The surface this binder covers is part helix and part loop. On the target, a nucleotidyltransferase domain-containing protein, a helix near the N terminus presents hydrophobic side chains among charged ones, and the C-terminal tail lies nearby. The binder is a nanobody of 112 residues.

Target sequence: MPMMFRFAEQRRKLLEEEFLRIAGEMRTLGAIRFWAAGDLAADRVGPDSDLDLVVVHETDAPFRHRSDFFTSHLRPTVGVRFTVYTPRELEEFEETDLFLRHSLRLSTPVEV

Starting nanobody: EVQLVESGGGLVQAGGSLRLSCVASGITLSNNIMAWYRQPPGNERDWVATIWRDVSLYADSVKGRFTVSRDNAKNTLYLQMNSLEPEDTATYYCWDYASKIWGQGTLVTVSS

Structure prediction before any mutation:
């Protein structure tokens, strides 16, 4: 197999493995639901792709600070972006947020 | 409705091997995160292995001895158990993260 395909395939497996590790911790962190988005969900992982995760979590924290909770507790070994919604926000924005809708078309949510 | 049905359990001597099956209906397994758990007699249900796409994770106690796999054409999840020990005695359950459905379980007894 050509070396270029091995780098992308290697990156994809690293992202998939990290996703599974994170999935195993989500109940402990109080997540309600989560799914992959971005390059992994679209099956377009390249050598520089990061892991994009959407998480549903009950929190009073401002939107821009919510990812820090997950990053600090999970200590990801690859680049990971957490986009965190409350259950109410998910219901409110699901119909109008095109990015959120697109991510749900690409991934089956994990129920915690 | 989603149903998961485990089979393949039985009595086996230590050092032996056994393959468990979990047949799914009402869902398509191919992109779901699926797991095996086990409940030793008189104890809580413990995680054994998880599979998603091309990757899998294992509890430390079974690494190198157990292999999780799936056959998408048969909509079936497998657990190959090698080098069985008496401590592996338990009722084994499959679990679907998307629907949060358990199977009924299959009993594995490992004699010394």
């Amino acid at each position: 197999m050509p070396m270029m395909f091995r780098f992308a395939e290697q990156r994809r497996k690293l992202l998939e493995e990290e996703f599974l590790r994170i999935a195993g911790e989500m109940r402990t962190l109080g997540a309600i639901r989560f799914w992959a988005a971005g390059d992994l969900a679209a099956d377009r992982v390249g050598p520089d792709s990061d892991l994009d995760l959407v998480v549903v979590h009950e929190t009073d924290a401002p939107f821009r600070h919510r990812s820090d909770f997950f990053t600090s507790h999970l200590r990801p070994t690859v680049g990971v972006r957490f986009t965190v919604y409350t259950p109410r926000e998910l219901e409110e924005f699901e119909e109008t947020d095109l990015f959120l809708r697109h991510s749900l078309r690409l991934s089956t949510p994990v129920e915690v | 409705e989603v149903q998961l049905v485990e089979s393949g359990g039985g009595l086996v001597q230590a050092g032996g091997s056994l393959r468990l099956s979990c047949v799914a209906s009402g869902i398509t397994l191919s992109n779901n995160i699926m797991a095996w758990y086990r409940q030793p007699p008189g104890n809580e249900r413990d995680w054994v292995a998880t599979i998603w796409r091309d990757v899998s994770l294992y509890a430390d106690s079974v690494k190198g001895r157990f292999t999780v796999s799936r056959d998408n054409a048969k909509n079936t999840l497998y657990l190959q158990m090698n080098s069985l020990e008496p401590e592996d005695t338990a009722t084994y359950y499959c679990w679907d993260y998307a629907s949060k459905i358990w199977g009924q379980g299959t009993l594995v007894t490992v004699s010394s």

Every structure and binding change here is computed rather than measured. Numbering runs sequentially along each chain, without an antibody scheme.

At the start, the binder's CDR2 lies against the target helix from R12 to R21 and reaches target L40. CDR3 meets the target's tail at V110 to V112, and CDR1 bridges helix and tail. Each step makes one binder mutation in the best design so far.

The first step is S56F, in CDR2, where the serine only grazes target L20. With this mutation, the predicted affinity falls. The variant cannot be placed on the target with confidence, so its contacts are unknown, though a phenyl ring may be too bulky here. The serine stays.

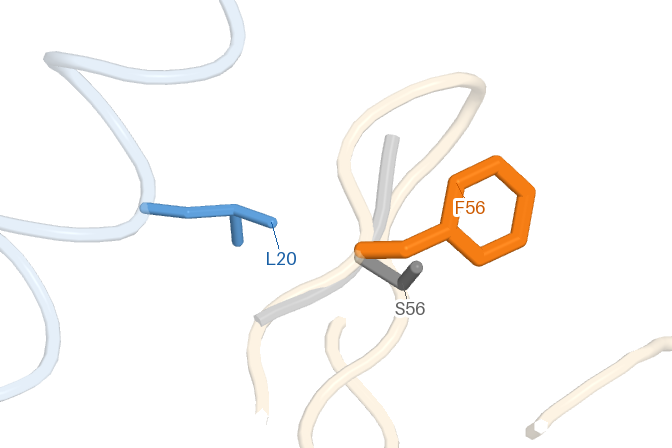
S56F beside target L20, with the variant laid onto the earlier pose; in close-ups the old side chain is gray, the new one orange and target residues blue. The close-ups each come from a single predicted structure, whose polar contacts are dashed; only those that persist from model to model count as bonds in the text.

Next is A98S, in CDR3. The alanine lightly brushes T108, P109 and E111 in the target's tail. Modelled binding seems weaker than for the starting design, and no reliable pose emerges. One possibility is that the added hydroxyl gives up water without finding a hydrogen-bond partner.

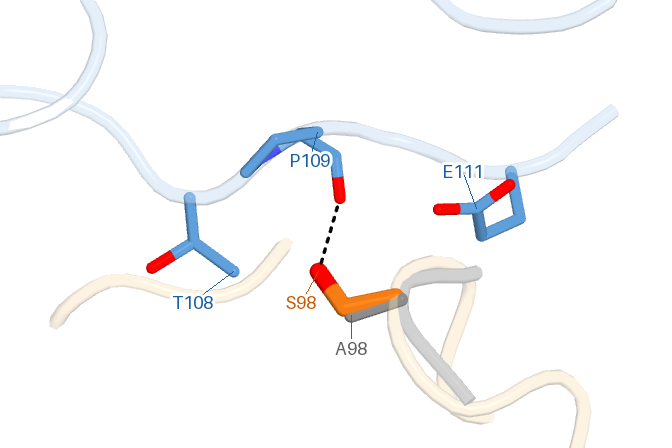
A98S with target T108, P109 and E111.

A98V replaces the same alanine, at the edge of the same tail residues, with a branched hydrophobic side chain. It is predicted to reduce affinity, and the binder's placement is uncertain. Since both a polar and a nonpolar replacement lose ground, size may matter more here than polarity.

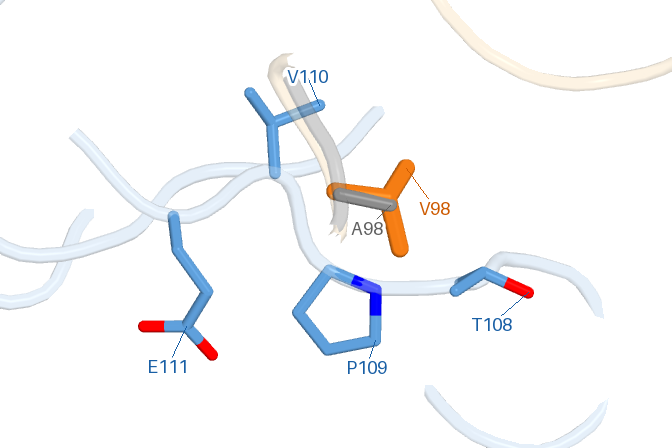
A98V with target T108, P109, V110 and E111.

I33L changes a CDR1 isoleucine that rests against F19 and L20 on the target helix and V110 on its tail. The prediction is a large improvement on the starting design, and I33L is carried forward.

Of those partners, leucine keeps only V110. Elsewhere, binder W52 gains contact with target A36 and binder R53 settles against target L40, while binder K100 loses its packing with target V112. Leucine has the same atoms as isoleucine but branches farther from the backbone, and that shape may let CDR2 seat itself better.

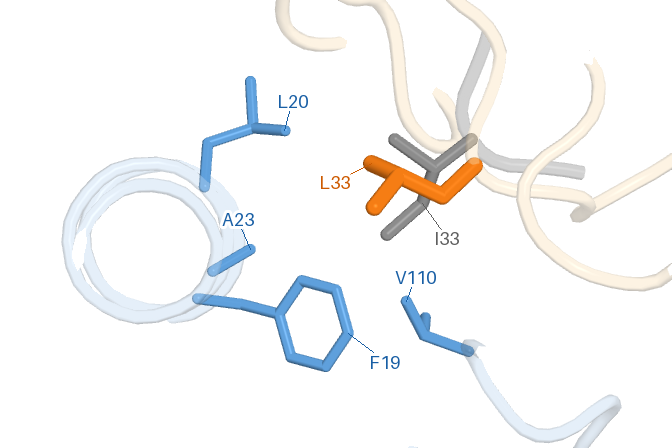
I33L with target F19, L20, A23 and V110.

N32L alters the neighboring asparagine, which makes only glancing contact with target T108. The change seems to do little or nothing to predicted binding. Leucine does sit more snugly against T108, but a contact at this edge of the site apparently adds little. The asparagine is kept.

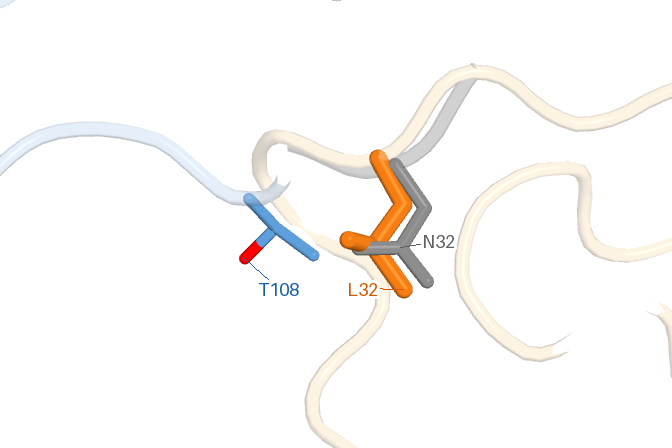
N32L with target T108.

W52H replaces a CDR2 tryptophan that spans target E16, F19, A36 and L40. The computed effect is strongly unfavorable. The binder adopts a different pose, with histidine hydrogen bonding to target T28 and lying against T28, L29 and H73. The smaller, more polar ring probably cannot fill the largely hydrophobic patch where tryptophan anchors the loop.

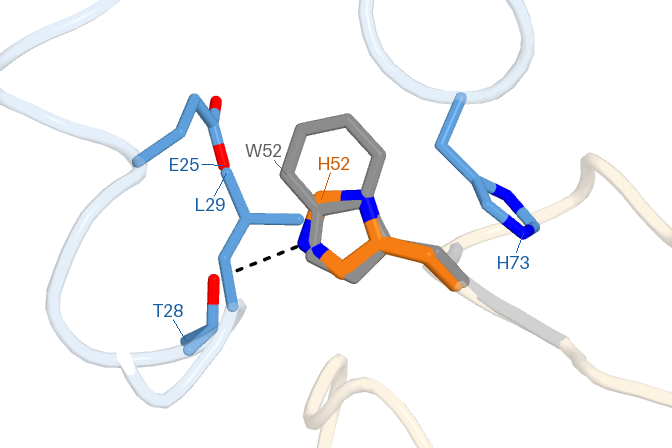
W52H with target E25, T28, L29 and H73, the old binder laid onto the new pose.

K100I acts on CDR3, where the lysine lies along target E111. With this mutation, the expected affinity drops. Isoleucine still touches E111, but across the interface binder V55 loses contact with target K13. Lysine's positive charge may suit the acidic end of the target, even without a salt bridge.

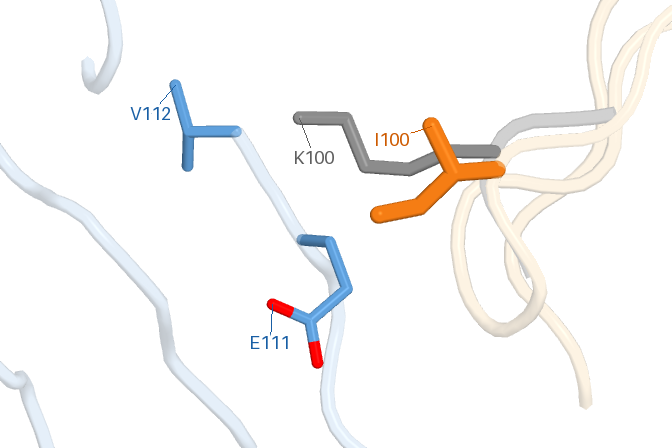
K100I with target E111 and V112.

Y97I changes a CDR3 tyrosine that leans on target V110 and shares a backbone-to-backbone hydrogen bond with target E111. Predicted binding is far weaker than for the best design so far, and the variant has no dependable pose. Isoleucine has the same backbone groups, so the ring is the likely difference, perhaps holding the loop where that bond can form.

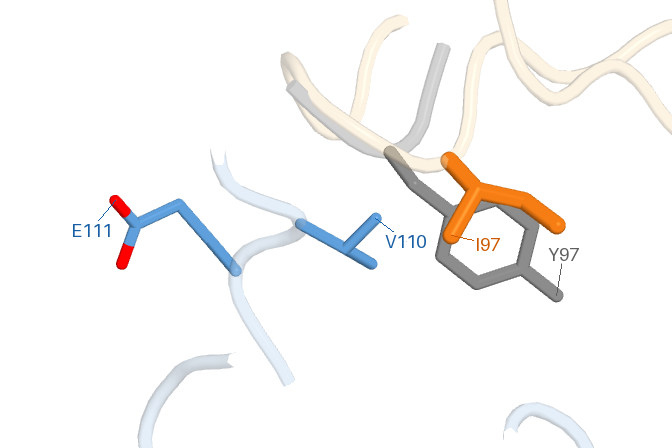
Y97I with target V110 and E111.

K100P returns to the lysine beside target E111. In the modelled complex, it is an affinity-reducing change. Proline keeps the E111 contact, as isoleucine does, so touching that residue is apparently not enough. Both replacements remove a positive charge and a flexible side chain, and either loss could be responsible.

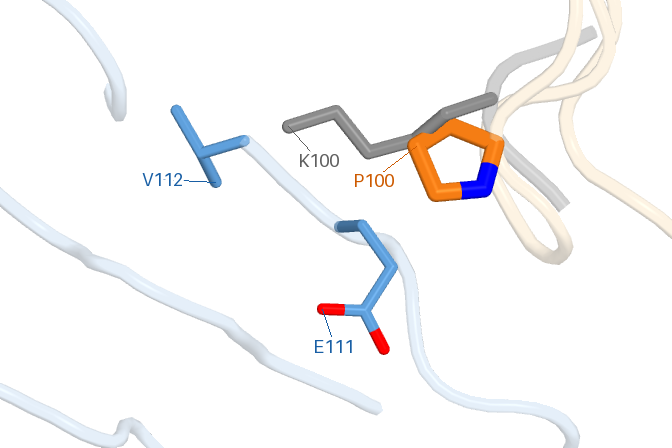
K100P with target E111 and V112.

L57F puts an aromatic ring in place of a CDR2 leucine that sits against target L20. The prediction is a large regression from the best design so far. With no trustworthy pose to inspect, the reason is a guess: a broad, rigid ring may fit poorly against this part of the helix.

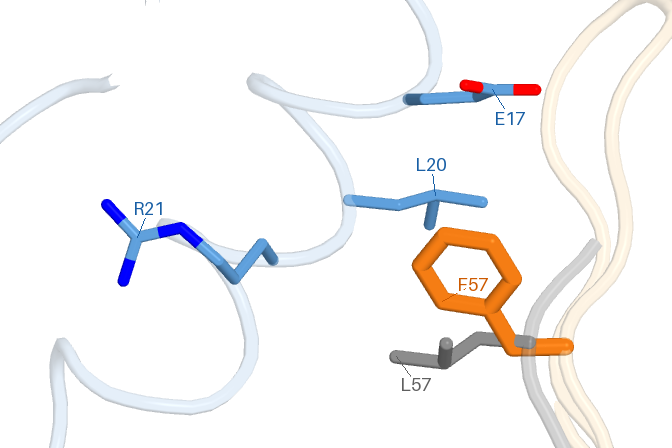
L57F with target E17, L20 and R21.

A98I revisits the alanine that skims target T108, P109 and E111, now with leucine at binder position 33. The change seems to hurt predicted binding badly, and the complex is left unresolved. Serine, valine and isoleucine all fall short of alanine, which suggests there is little room beside the tail. A light contact need not mean space waiting to be filled.

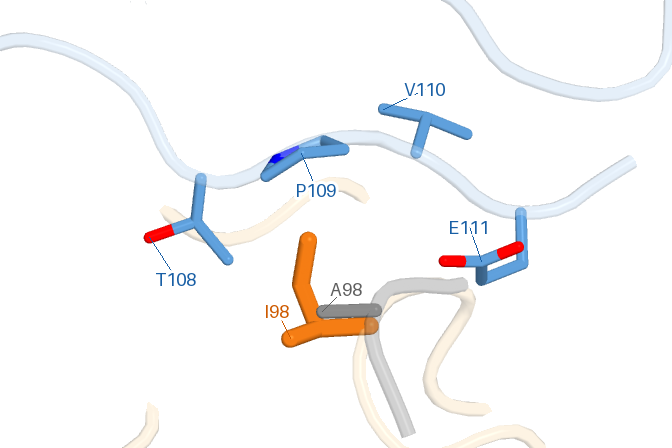
A98I with target T108, P109, V110 and E111.

R53W replaces a CDR2 arginine that lies against target E16 and L40 and hydrogen bonds to the L40 backbone. The computed result is very unfavorable, with no clear docking position. Tryptophan offers plenty of surface, but it probably cannot reproduce arginine's reach to that backbone, and it brings no positive charge to an acidic neighborhood.

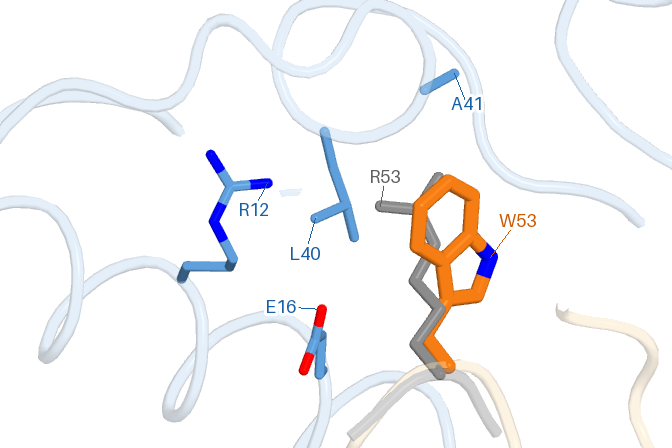
R53W laid onto the earlier pose, with target R12, E16, L40 and A41.

V55A trims a CDR2 valine that touches K13, E16, E17 and L20 on the target helix. With this mutation, the predicted affinity rises, and I33L/V55A becomes the best design so far.

Alanine gives up K13 and keeps the other partners. Its neighbors gain polar contacts: binder R53 forms a salt bridge with target D43, and binder D54 makes a backbone hydrogen bond to target E16. A plausible reading is that the smaller side chain lets the loop settle closer to the target.

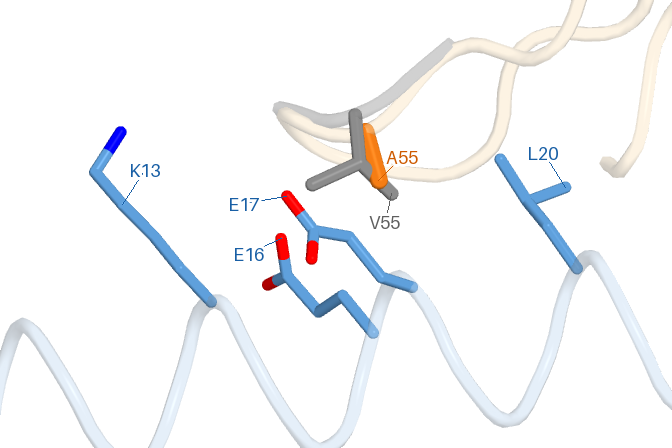
V55A with target K13, E16, E17 and L20.

L57R puts a charged residue in place of the leucine that contacts target L20. Modelled binding seems stronger than for the best design so far, and L57R is carried forward too.

Arginine keeps the L20 contact and also lies against target R21. It forms no salt bridge, and R21 has the same charge, so charge pairing does not explain the gain. Its long, flexible chain may follow the helix in a way phenylalanine cannot, while leaving the charged tip in water.

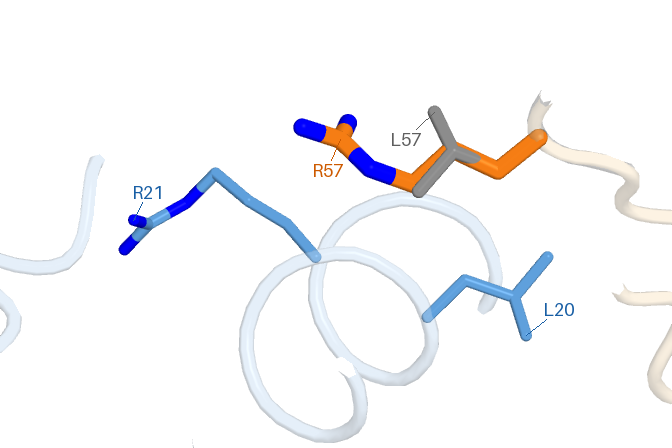
L57R with target L20 and R21.

R53Y changes the arginine that now pairs with target D43, as well as touching target E16 and L40 and bonding to the L40 backbone. It is predicted to reduce affinity sharply, and no convincing pose is found. As with tryptophan, an aromatic ring seems a poor substitute for arginine's charge and hydrogen-bond geometry.

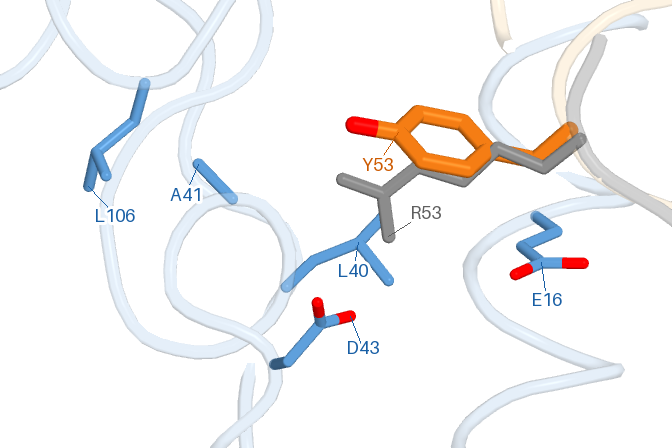
R53Y laid onto the earlier pose, with target E16, L40, A41, D43 and L106.

L33F enlarges the CDR1 leucine that rests on target V110. The computed outcome is a large step back from the best design so far. Phenylalanine reaches target L20 and A23 as well as V110, but binder T50 loses its own contact with L20. The ring may act as a wedge, gaining local contact at the expense of the wider fit.

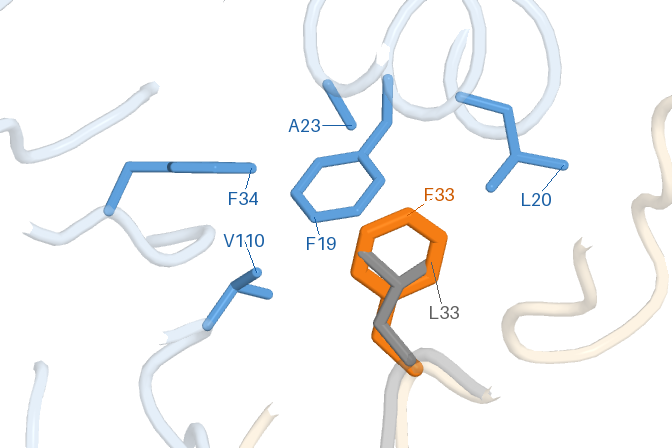
L33F with target F19, L20, A23, F34 and V110.

L33I swaps that same leucine on target V110 for the original isoleucine, now alongside V55A/L57R. The change seems to hurt predicted binding greatly.

Isoleucine again touches target F19, L20 and V110, and binder K100 regains a hydrogen bond to the backbone of target V112. However, binder W52 loses contact with target L20, and binder R53 loses both its packing against target L40 and its salt bridge with target D43. Both isoleucine and phenylalanine press on the helix and cost CDR2 contacts, which supports the idea that leucine helps by staying clear of it.

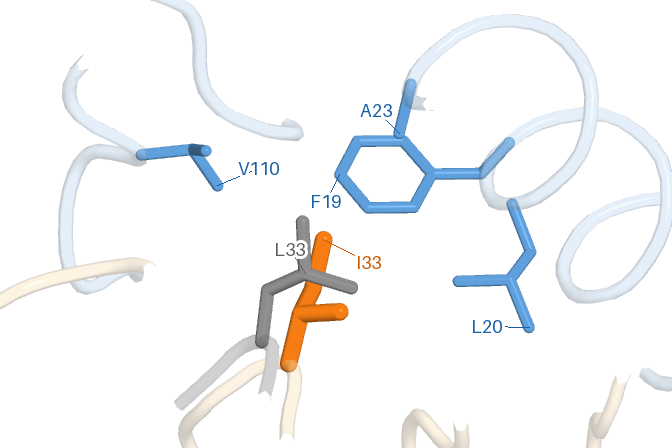
L33I with target F19, L20, A23 and V110.

The best design overall is I33L/V55A/L57R. It is predicted to bind far better than the starting nanobody, and its interface is modelled with confidence.

Final nanobody: EVQLVESGGGLVQAGGSLRLSCVASGITLSNNLMAWYRQPPGNERDWVATIWRDASRYADSVKGRFTVSRDNAKNTLYLQMNSLEPEDTATYYCWDYASKIWGQGTLVTVSS

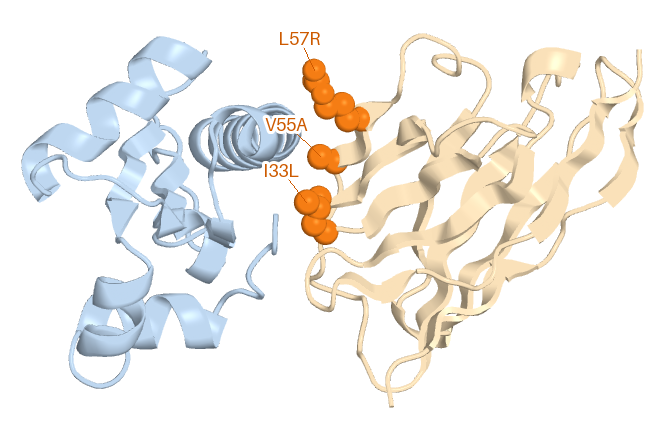
The whole final complex, with the target pale blue, the binder pale orange and the side chains that differ from the start as orange spheres.

Against this target, the predictions favor a binder whose CDR2 carries most of the interface. They favor tryptophan at binder position 52, covering target E16, F19, L20, A36 and L40, and arginine at 53, reaching the target's L40 backbone and D43. Along the helix, they prefer a small alanine at binder position 55 and a long, flexible arginine at 57. Binder T50 touches target L20 and binder D54 forms a salt bridge with target R12, though neither is tested by mutation.

At the target's tail, the preferred binder residues are leucine at 33 and tyrosine at 97, both against target V110, with alanine at 98 and lysine at 100 beside target E111.

The changes to avoid in the binder are aromatic rings at 33, 53, 56 and 57, isoleucine at 33, side chains larger than alanine at 98, and the loss of W52, Y97 or K100. More contact at a single position is a poor guide here, because the predictions tend to favor side chains that leave their neighbors well seated on the target.